The target is small ribosomal subunit protein bS20 from Rhodopseudomonas palustris.

Target sequence: MANTTSAKKATRKIARRTIVNKSRRTQMRGAVRTVEEAIAKGDRDAAVKAMTRCEPELMQAAQRNIIHRNAASRKVSRLTQKIAKLAK

Starting nanobody, numbered sequentially along the chain: EVQLLESGGGEVQPGGSLRLSCAASGFTDNSNAMSWYRQAPGKQREWVSVILLSGITLYAESVKGRFTISRDNAKNTLYLQMSSLRAEDTAVYYCAKYDRINGIYGLAYWGQGTLVTVKP

This is the structural model for those sequences.
Amino acid sequence: MANTTSAKKATRKIARRTIVNKSRRTQMRGAVRTVEEAIAKGDRDAAVKAMTRCEPELMQAAQRNIIHRNAASRKVSRLTQKIAKLAK
Amino acid sequence: EVQLLESGGGEVQPGGSLRLSCAASGFTDNSNAMSWYRQAPGKQREWVSVILLSGITLYAESVKGRFTISRDNAKNTLYLQMSSLRAEDTAVYYCAKYDRINGIYGLAYWGQGTLVTVKP
């Protein structure tokens, strides 16, 4: 039974990575939701403040392969365009 | 420790120009967005401009086209180039930087402010 120990080690590593990535994904989605909620309320100041937190979360998620880099860049661009269109 | 120090404020005539600087020190390893806010006497502090870590800039409608935010990462310094200044731009201007501590979103560090006075 060559590799039984290696297979168990690989399975534990995959499980830990999955748990950590789920937490990181939830954190990223929460940051995006905060921006989107502020935009929906028309609160430009809150949206800008939330975006200053959201951008690093999106970039970190891309760095950690939680989302693709292009998806992170596109989300940043779309959110900032929406914020720019808010009055005041 | 962590410090943001604004400078460059002063008195100026309407239509004049000023350049504000914000020196950042004591921050460890977090590249984050930086912002300018201002507070006129008797008013709430309001957002003026932000530069995101991607380099994208956003401006309040009242300053768009007149103010330019920029950053020199080598000097850890944020700038606000102000032109076509108006009386309503009179305020204390604050530099702010986002930092994430202990998994908590949204600790903004603030400087002490620099006063800009546009003479009527």

All structures here are computed models, and the binding outcomes are predicted from them rather than measured.

## Mutant 1: position 50

Changing V to S at binder position 50 makes the modelled interaction weaker. The valine, in CDR2, rests against target V48, and with serine the nanobody cannot be placed reliably. A small hydroxyl is probably a poor replacement for that nonpolar contact.

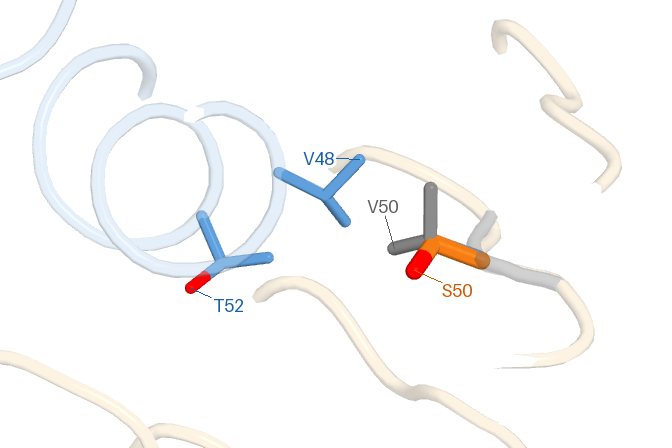
V to S at position 50, overlaid on the earlier pose near target V48 and T52, with the old side chain gray, the new one orange and target residues blue. The close-ups each come from a single predicted structure, whose polar contacts are dashed; the text goes by what most predictions agree on, which may be fewer bonds.

## Mutant 2: positions 53, 101 and 102

With L to I at position 53, I to R at 101 and N to G at 102, the modelled interaction gets stronger, and this becomes the running best. Isoleucine keeps leucine's backbone hydrogen bond to target E55 and its packing against E55 and P56, while also reaching M59. Neither CDR3 position holds a steady contact before or after. The added packing is a plausible cause, though the substitutions are not tested separately.

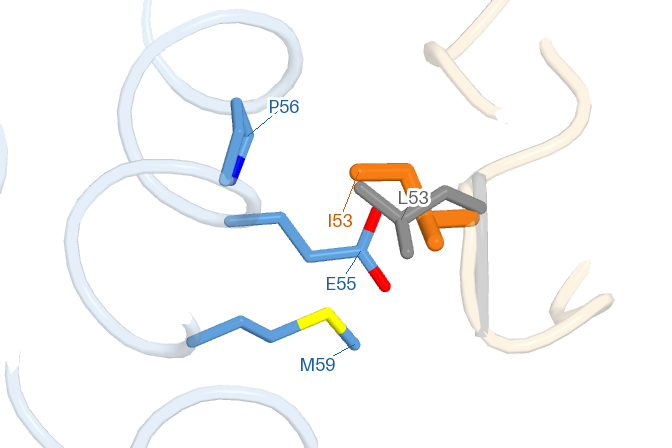
L to I at position 53, beside target E55, P56 and M59.

## Mutant 3: positions 53, 54 and 98

Combining I to N at position 53, S to K at 54 and Y to Q at 98 weakens the modelled interaction. Asparagine lets go of target P56 and M59. Lysine lies against E55 and M59 but lacks serine's side-chain hydrogen bond to E55. Glutamine hydrogen-bonds to target T52 and still meets R53, but leaves P56. The new contacts apparently do not repay the losses.

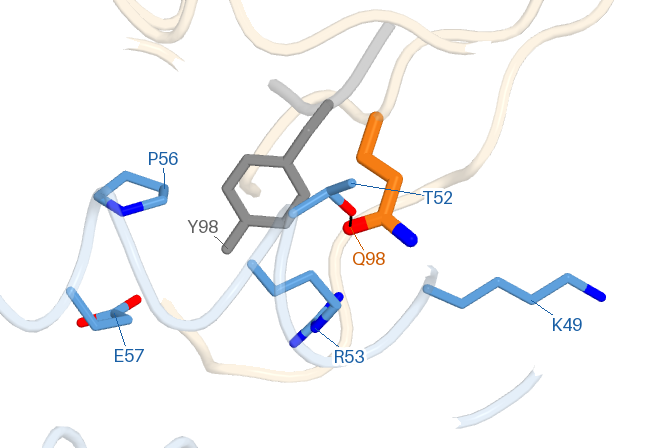
Y to Q at position 98, with target K49, T52, R53, P56 and E57.

## Mutant 4: positions 52 and 105

L to I at position 52 and Y to E at 105 give a much weaker modelled interaction, with no dependable pose. In the running best, binder L52 leans on target E55, while Y105 only grazes target T34 and R53. Branching nearer the backbone or the new charge could be responsible, but these modest contacts do not explain so large a drop.

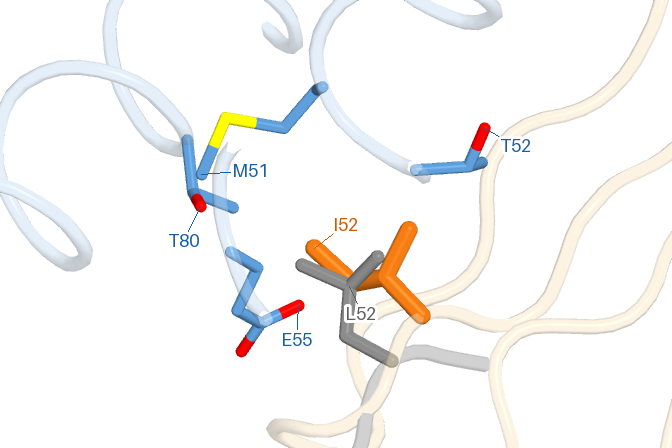
L to I at position 52, near target M51, T52, E55 and T80.

## Mutant 5: positions 100 and 105

After R to I at position 100 and Y to W at 105, the modelled interaction is weaker. Isoleucine settles against target P56, whereas arginine only brushed Q60, and the tryptophan hardly reaches R53. The pose shifts, and binder Y98 loses its packing against target R53, so the more hydrophobic loop seems to disturb the fit.

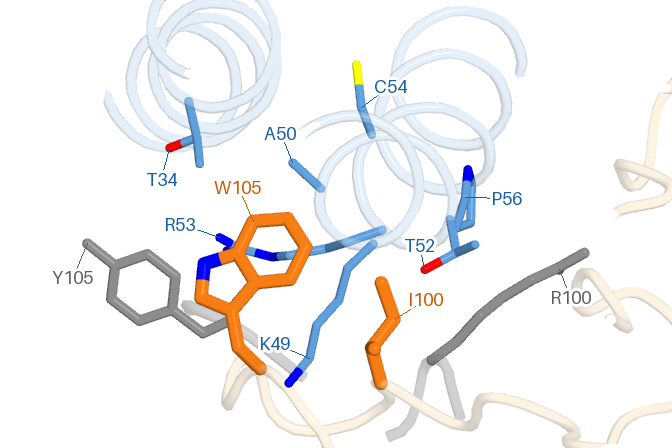
R to I at position 100 and Y to W at 105, with target residues including T34, R53 and P56.

## Mutant 6: position 33

A to P at position 33, in CDR1, strengthens the modelled interaction and is carried forward. Alanine touches only target T52, while proline spans T52 and P56. Binder Y98 also gains a hydrogen bond to target E57. The ring likely fills a little more space against the helix, and it may steady the loop as well.

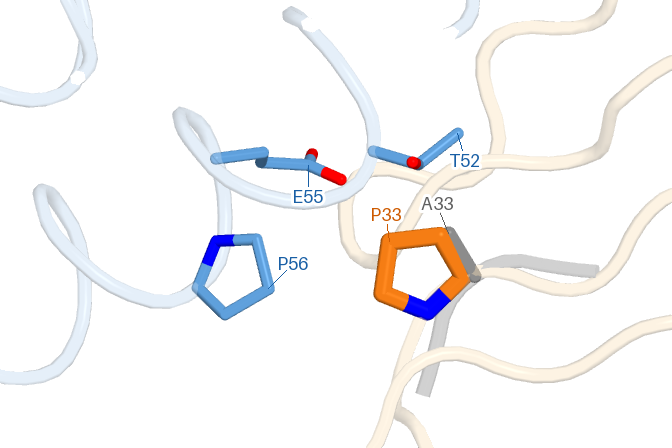
A to P at position 33, beside target T52, E55 and P56.

## Mutant 7: positions 59 and 98

Y to Q at position 59 and Y to E at 98 leave the modelled interaction essentially unchanged, so the running best stands. Position 59 bonds to target R44 through its backbone, which glutamine preserves. Glutamate at 98 only skims target T52 and R53, giving up tyrosine's packing and its bond to E57, and binder R100 loses a salt bridge to E57. New contacts may compensate: binder L52, E61 and Y105 now meet target T52, K88 and R53, respectively.

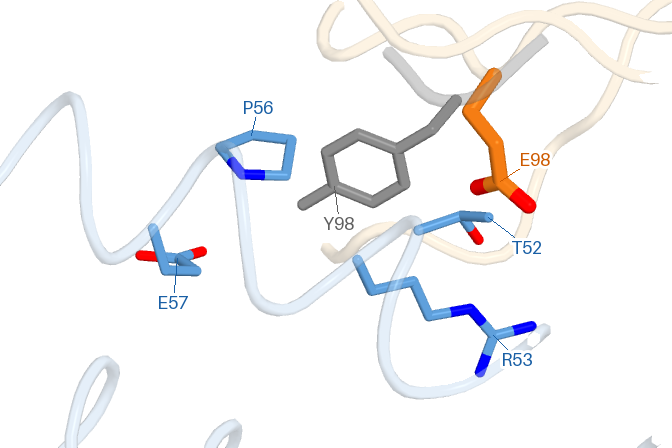
Y to E at position 98, with target T52, R53, P56 and E57.

## Mutant 8: positions 50, 52 and 53

This mutant carries V to E at position 50, L to T at 52 and I to N at 53, and the modelled interaction becomes far weaker. The old side chains cover target V48, E55, P56 and M59, and their polar replacements yield no trustworthy pose. Stripping so much nonpolar surface from CDR2 is the likely problem.

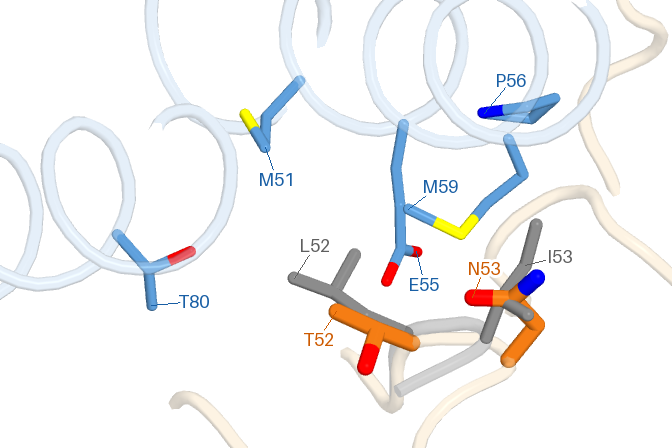
L to T at position 52 and I to N at 53, overlaid on the earlier pose near target M51, E55, P56, M59 and T80.

## Mutant 9: positions 58, 100 and 104

Together, L to H at position 58, R to Y at 100 and I to M at 104 weaken the modelled interaction. Histidine touches target V48 but abandons leucine's patch of T80, I83 and A84. Tyrosine hydrogen-bonds to target E57 and Q60, without arginine's salt bridge to E57 or its bond to Q27. Position 104 moves from target Q27 to S23 and R24, and binder Y98 comes off target T52. Any of these losses could contribute.

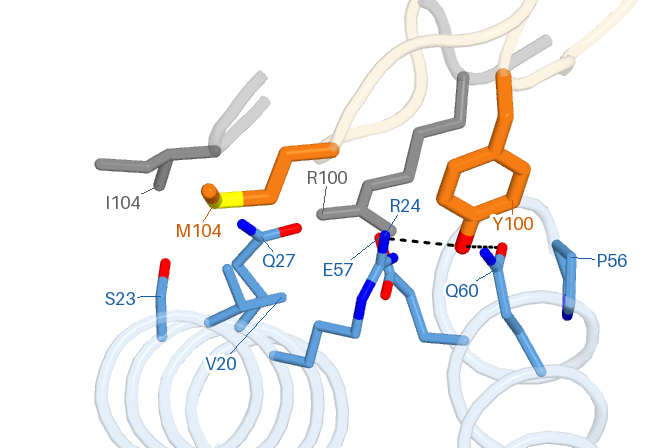
R to Y at position 100 and I to M at 104, with target residues including S23, R24, Q27, E57 and Q60.

## Mutant 10: position 33

P to I at position 33 produces a weaker modelled interaction. Isoleucine reaches the same target residues, T52 and P56, but the hydrogen bond from binder Y98 to target E57 disappears. This suggests that proline offers something beyond nonpolar bulk, perhaps its compact shape or constrained backbone.

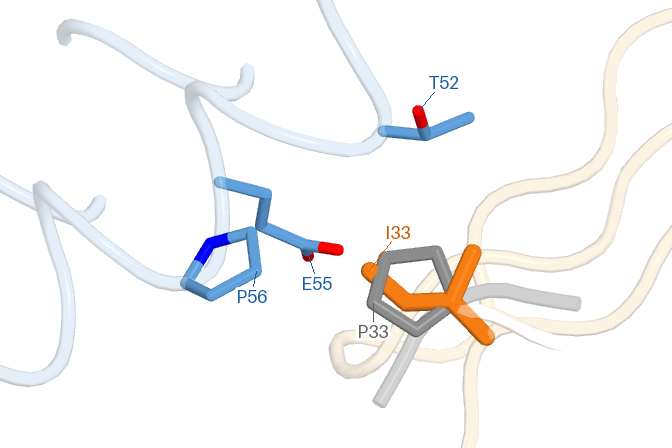
P to I at position 33, beside target T52, E55 and P56.

## Mutant 11: position 53

Tried alone, I to N at position 53 makes the modelled interaction weaker. The backbone bond to target E55 survives, as does contact with E55 and M59, but packing against P56 goes. That proline ring offers an amide no hydrogen-bonding partner and probably suits an aliphatic neighbour better.

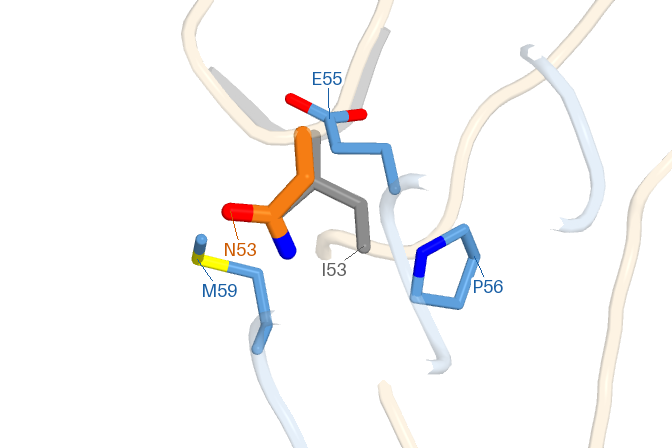
I to N at position 53, with target E55, P56 and M59.

## Mutant 12: position 54

With S to G at position 54, the modelled interaction gets weaker. Serine holds target E55 through both backbone and hydroxyl, and glycine keeps only the backbone bond. Binder Y98 also loses its bond to target E57, although binder E61 picks up target K88. The missing hydroxyl is the simplest explanation, with added loop flexibility another possibility.

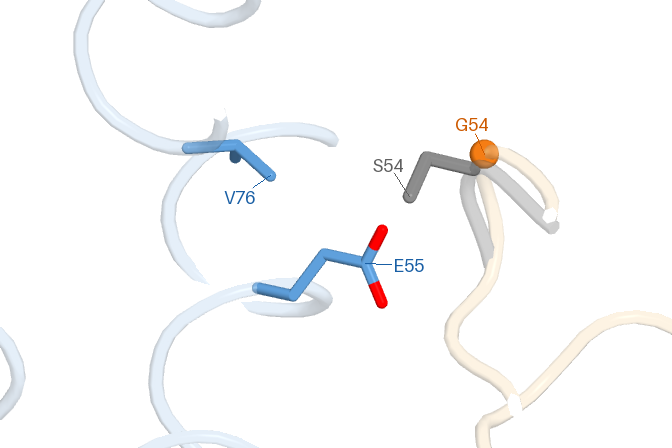
S to G at position 54, near target E55 and V76.

## Mutant 13: positions 58 and 104

L to F at position 58 and I to R at 104 make the modelled interaction stronger, and both join the running best. Phenylalanine retains target T80, I83 and A84 and adds V48, covering what leucine and histidine each reach only in part. Arginine gives up target Q27 for glancing contact with T34 and R53, and binder Y98 slips off target T52. The aromatic ring looks the likelier contributor, though no mutant isolates it.

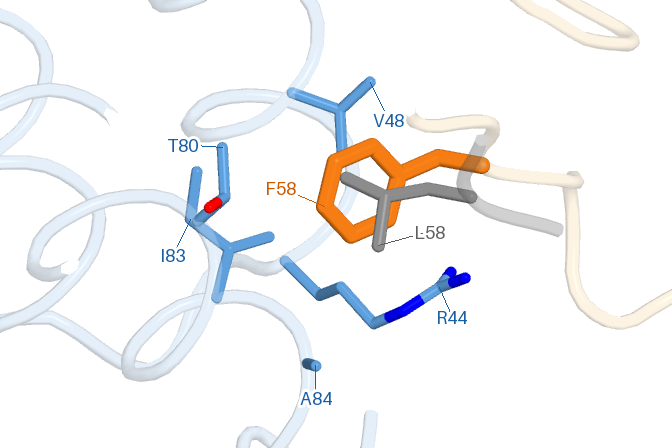
L to F at position 58, among target R44, V48, T80, I83 and A84.

## Mutant 14: positions 52 and 53

Pairing L to R at position 52 with I to R at 53 greatly weakens the modelled interaction, and no reliable pose emerges. Target E55 might seem to invite a positive charge, but the old side chains pack against it, with the isoleucine also covering P56 and M59. Two long, charged residues probably cannot reproduce that close fit.

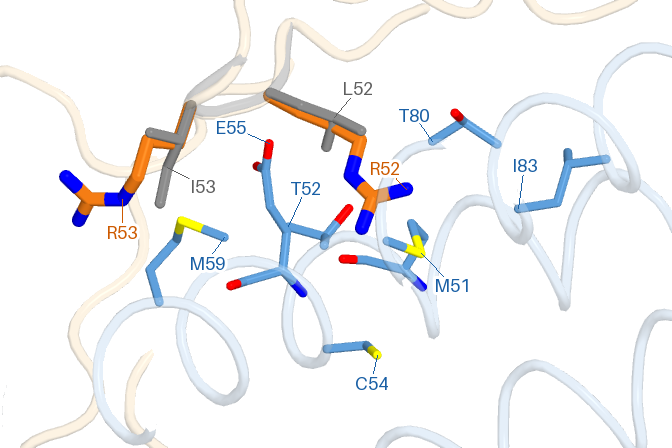
L to R at position 52 and I to R at 53, overlaid on the earlier pose near target residues including M51, E55 and M59.

## Mutant 15: positions 54, 100 and 105

S to D at position 54, R to S at 100 and Y to T at 105 leave the modelled interaction far weaker, and the nanobody's placement becomes uncertain. In the old pose, aspartate would face the like charge of target E55. Serine would forfeit arginine's links to target Q27, E57 and Q60, and threonine would remove the ring lying on K49 and A50. These costs may well add up.

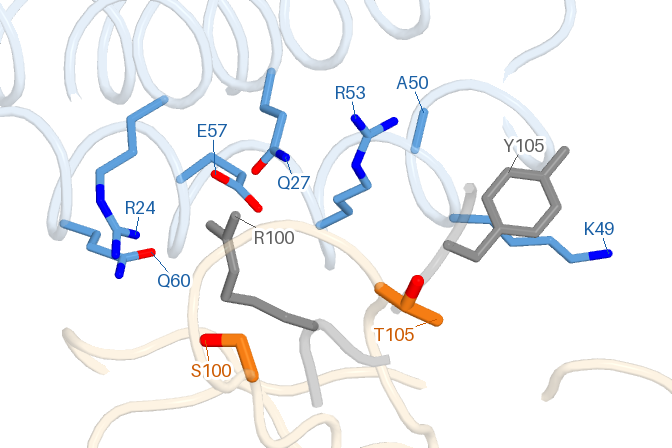
R to S at position 100 and Y to T at 105, overlaid on the earlier pose near target residues including Q27, K49, A50, E57 and Q60.

## Mutant 16: positions 52, 100 and 105

With L to M at position 52, R to S at 100 and Y to S at 105, the modelled interaction weakens. Methionine keeps target E55 and adds M51 and T52. Binder S105 leaves target K49 and A50 to touch R53 and hydrogen-bond to Q27 and E57. Binder S100, however, merely brushes target Q60, and losing arginine's polar network may outweigh the gains.

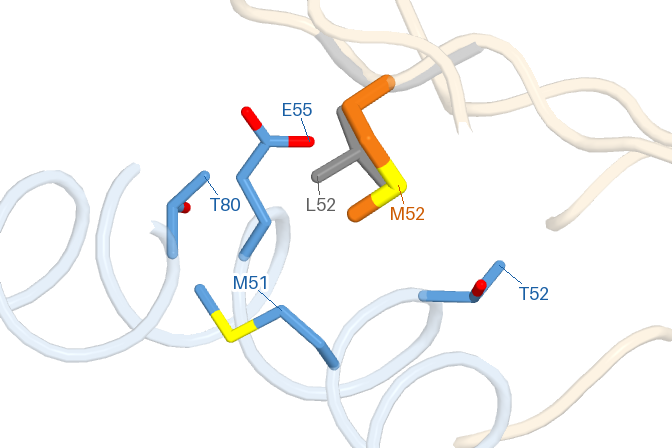
L to M at position 52, with target M51, T52, E55 and T80.

## What this target wants from a binder

The best design overall is mutant 13, whose modelled interaction is far stronger than the starting nanobody's, with a confidently predicted interface. It differs from the start by P33, I53, F58, R101, G102 and R104.

Final sequence: EVQLLESGGGEVQPGGSLRLSCAASGFTDNSNPMSWYRQAPGKQREWVSVILISGITFYAESVKGRFTISRDNAKNTLYLQMSSLRAEDTAVYYCAKYDRRGGRYGLAYWGQGTLVTVKP

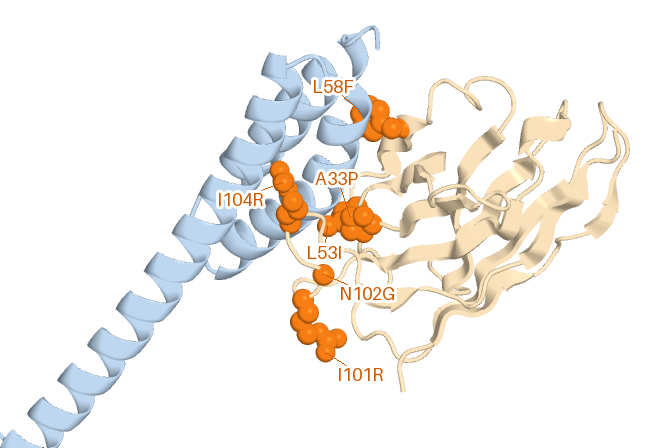
The whole final complex, with the target pale blue, the binder pale orange and the side chains that differ from the start as orange spheres.

The predictions favor a largely nonpolar CDR2 against the target's helices: valine at 50 on target V48, leucine at 52 on E55, isoleucine at 53 across P56 and M59, and phenylalanine at 58 bridging V48, T80, I83 and A84. In CDR1, they prefer proline at 33 to alanine or isoleucine. Binder W47, I56 and L107 add packing but are never varied.

For polar contacts, they favor serine at 54 bonding to target E55 and probably arginine at 100 engaging Q27, E57 and Q60, although that arginine is only ever replaced alongside other residues. Binder Y59 and Y98 appear more negotiable, and the contacts of Y105 wander too much to define its role.

The models argue against polar or charged replacements in the nonpolar group at binder positions 50, 52 and 53, against removing the hydroxyl at 54, and, less directly, against placing an acid beside target E55.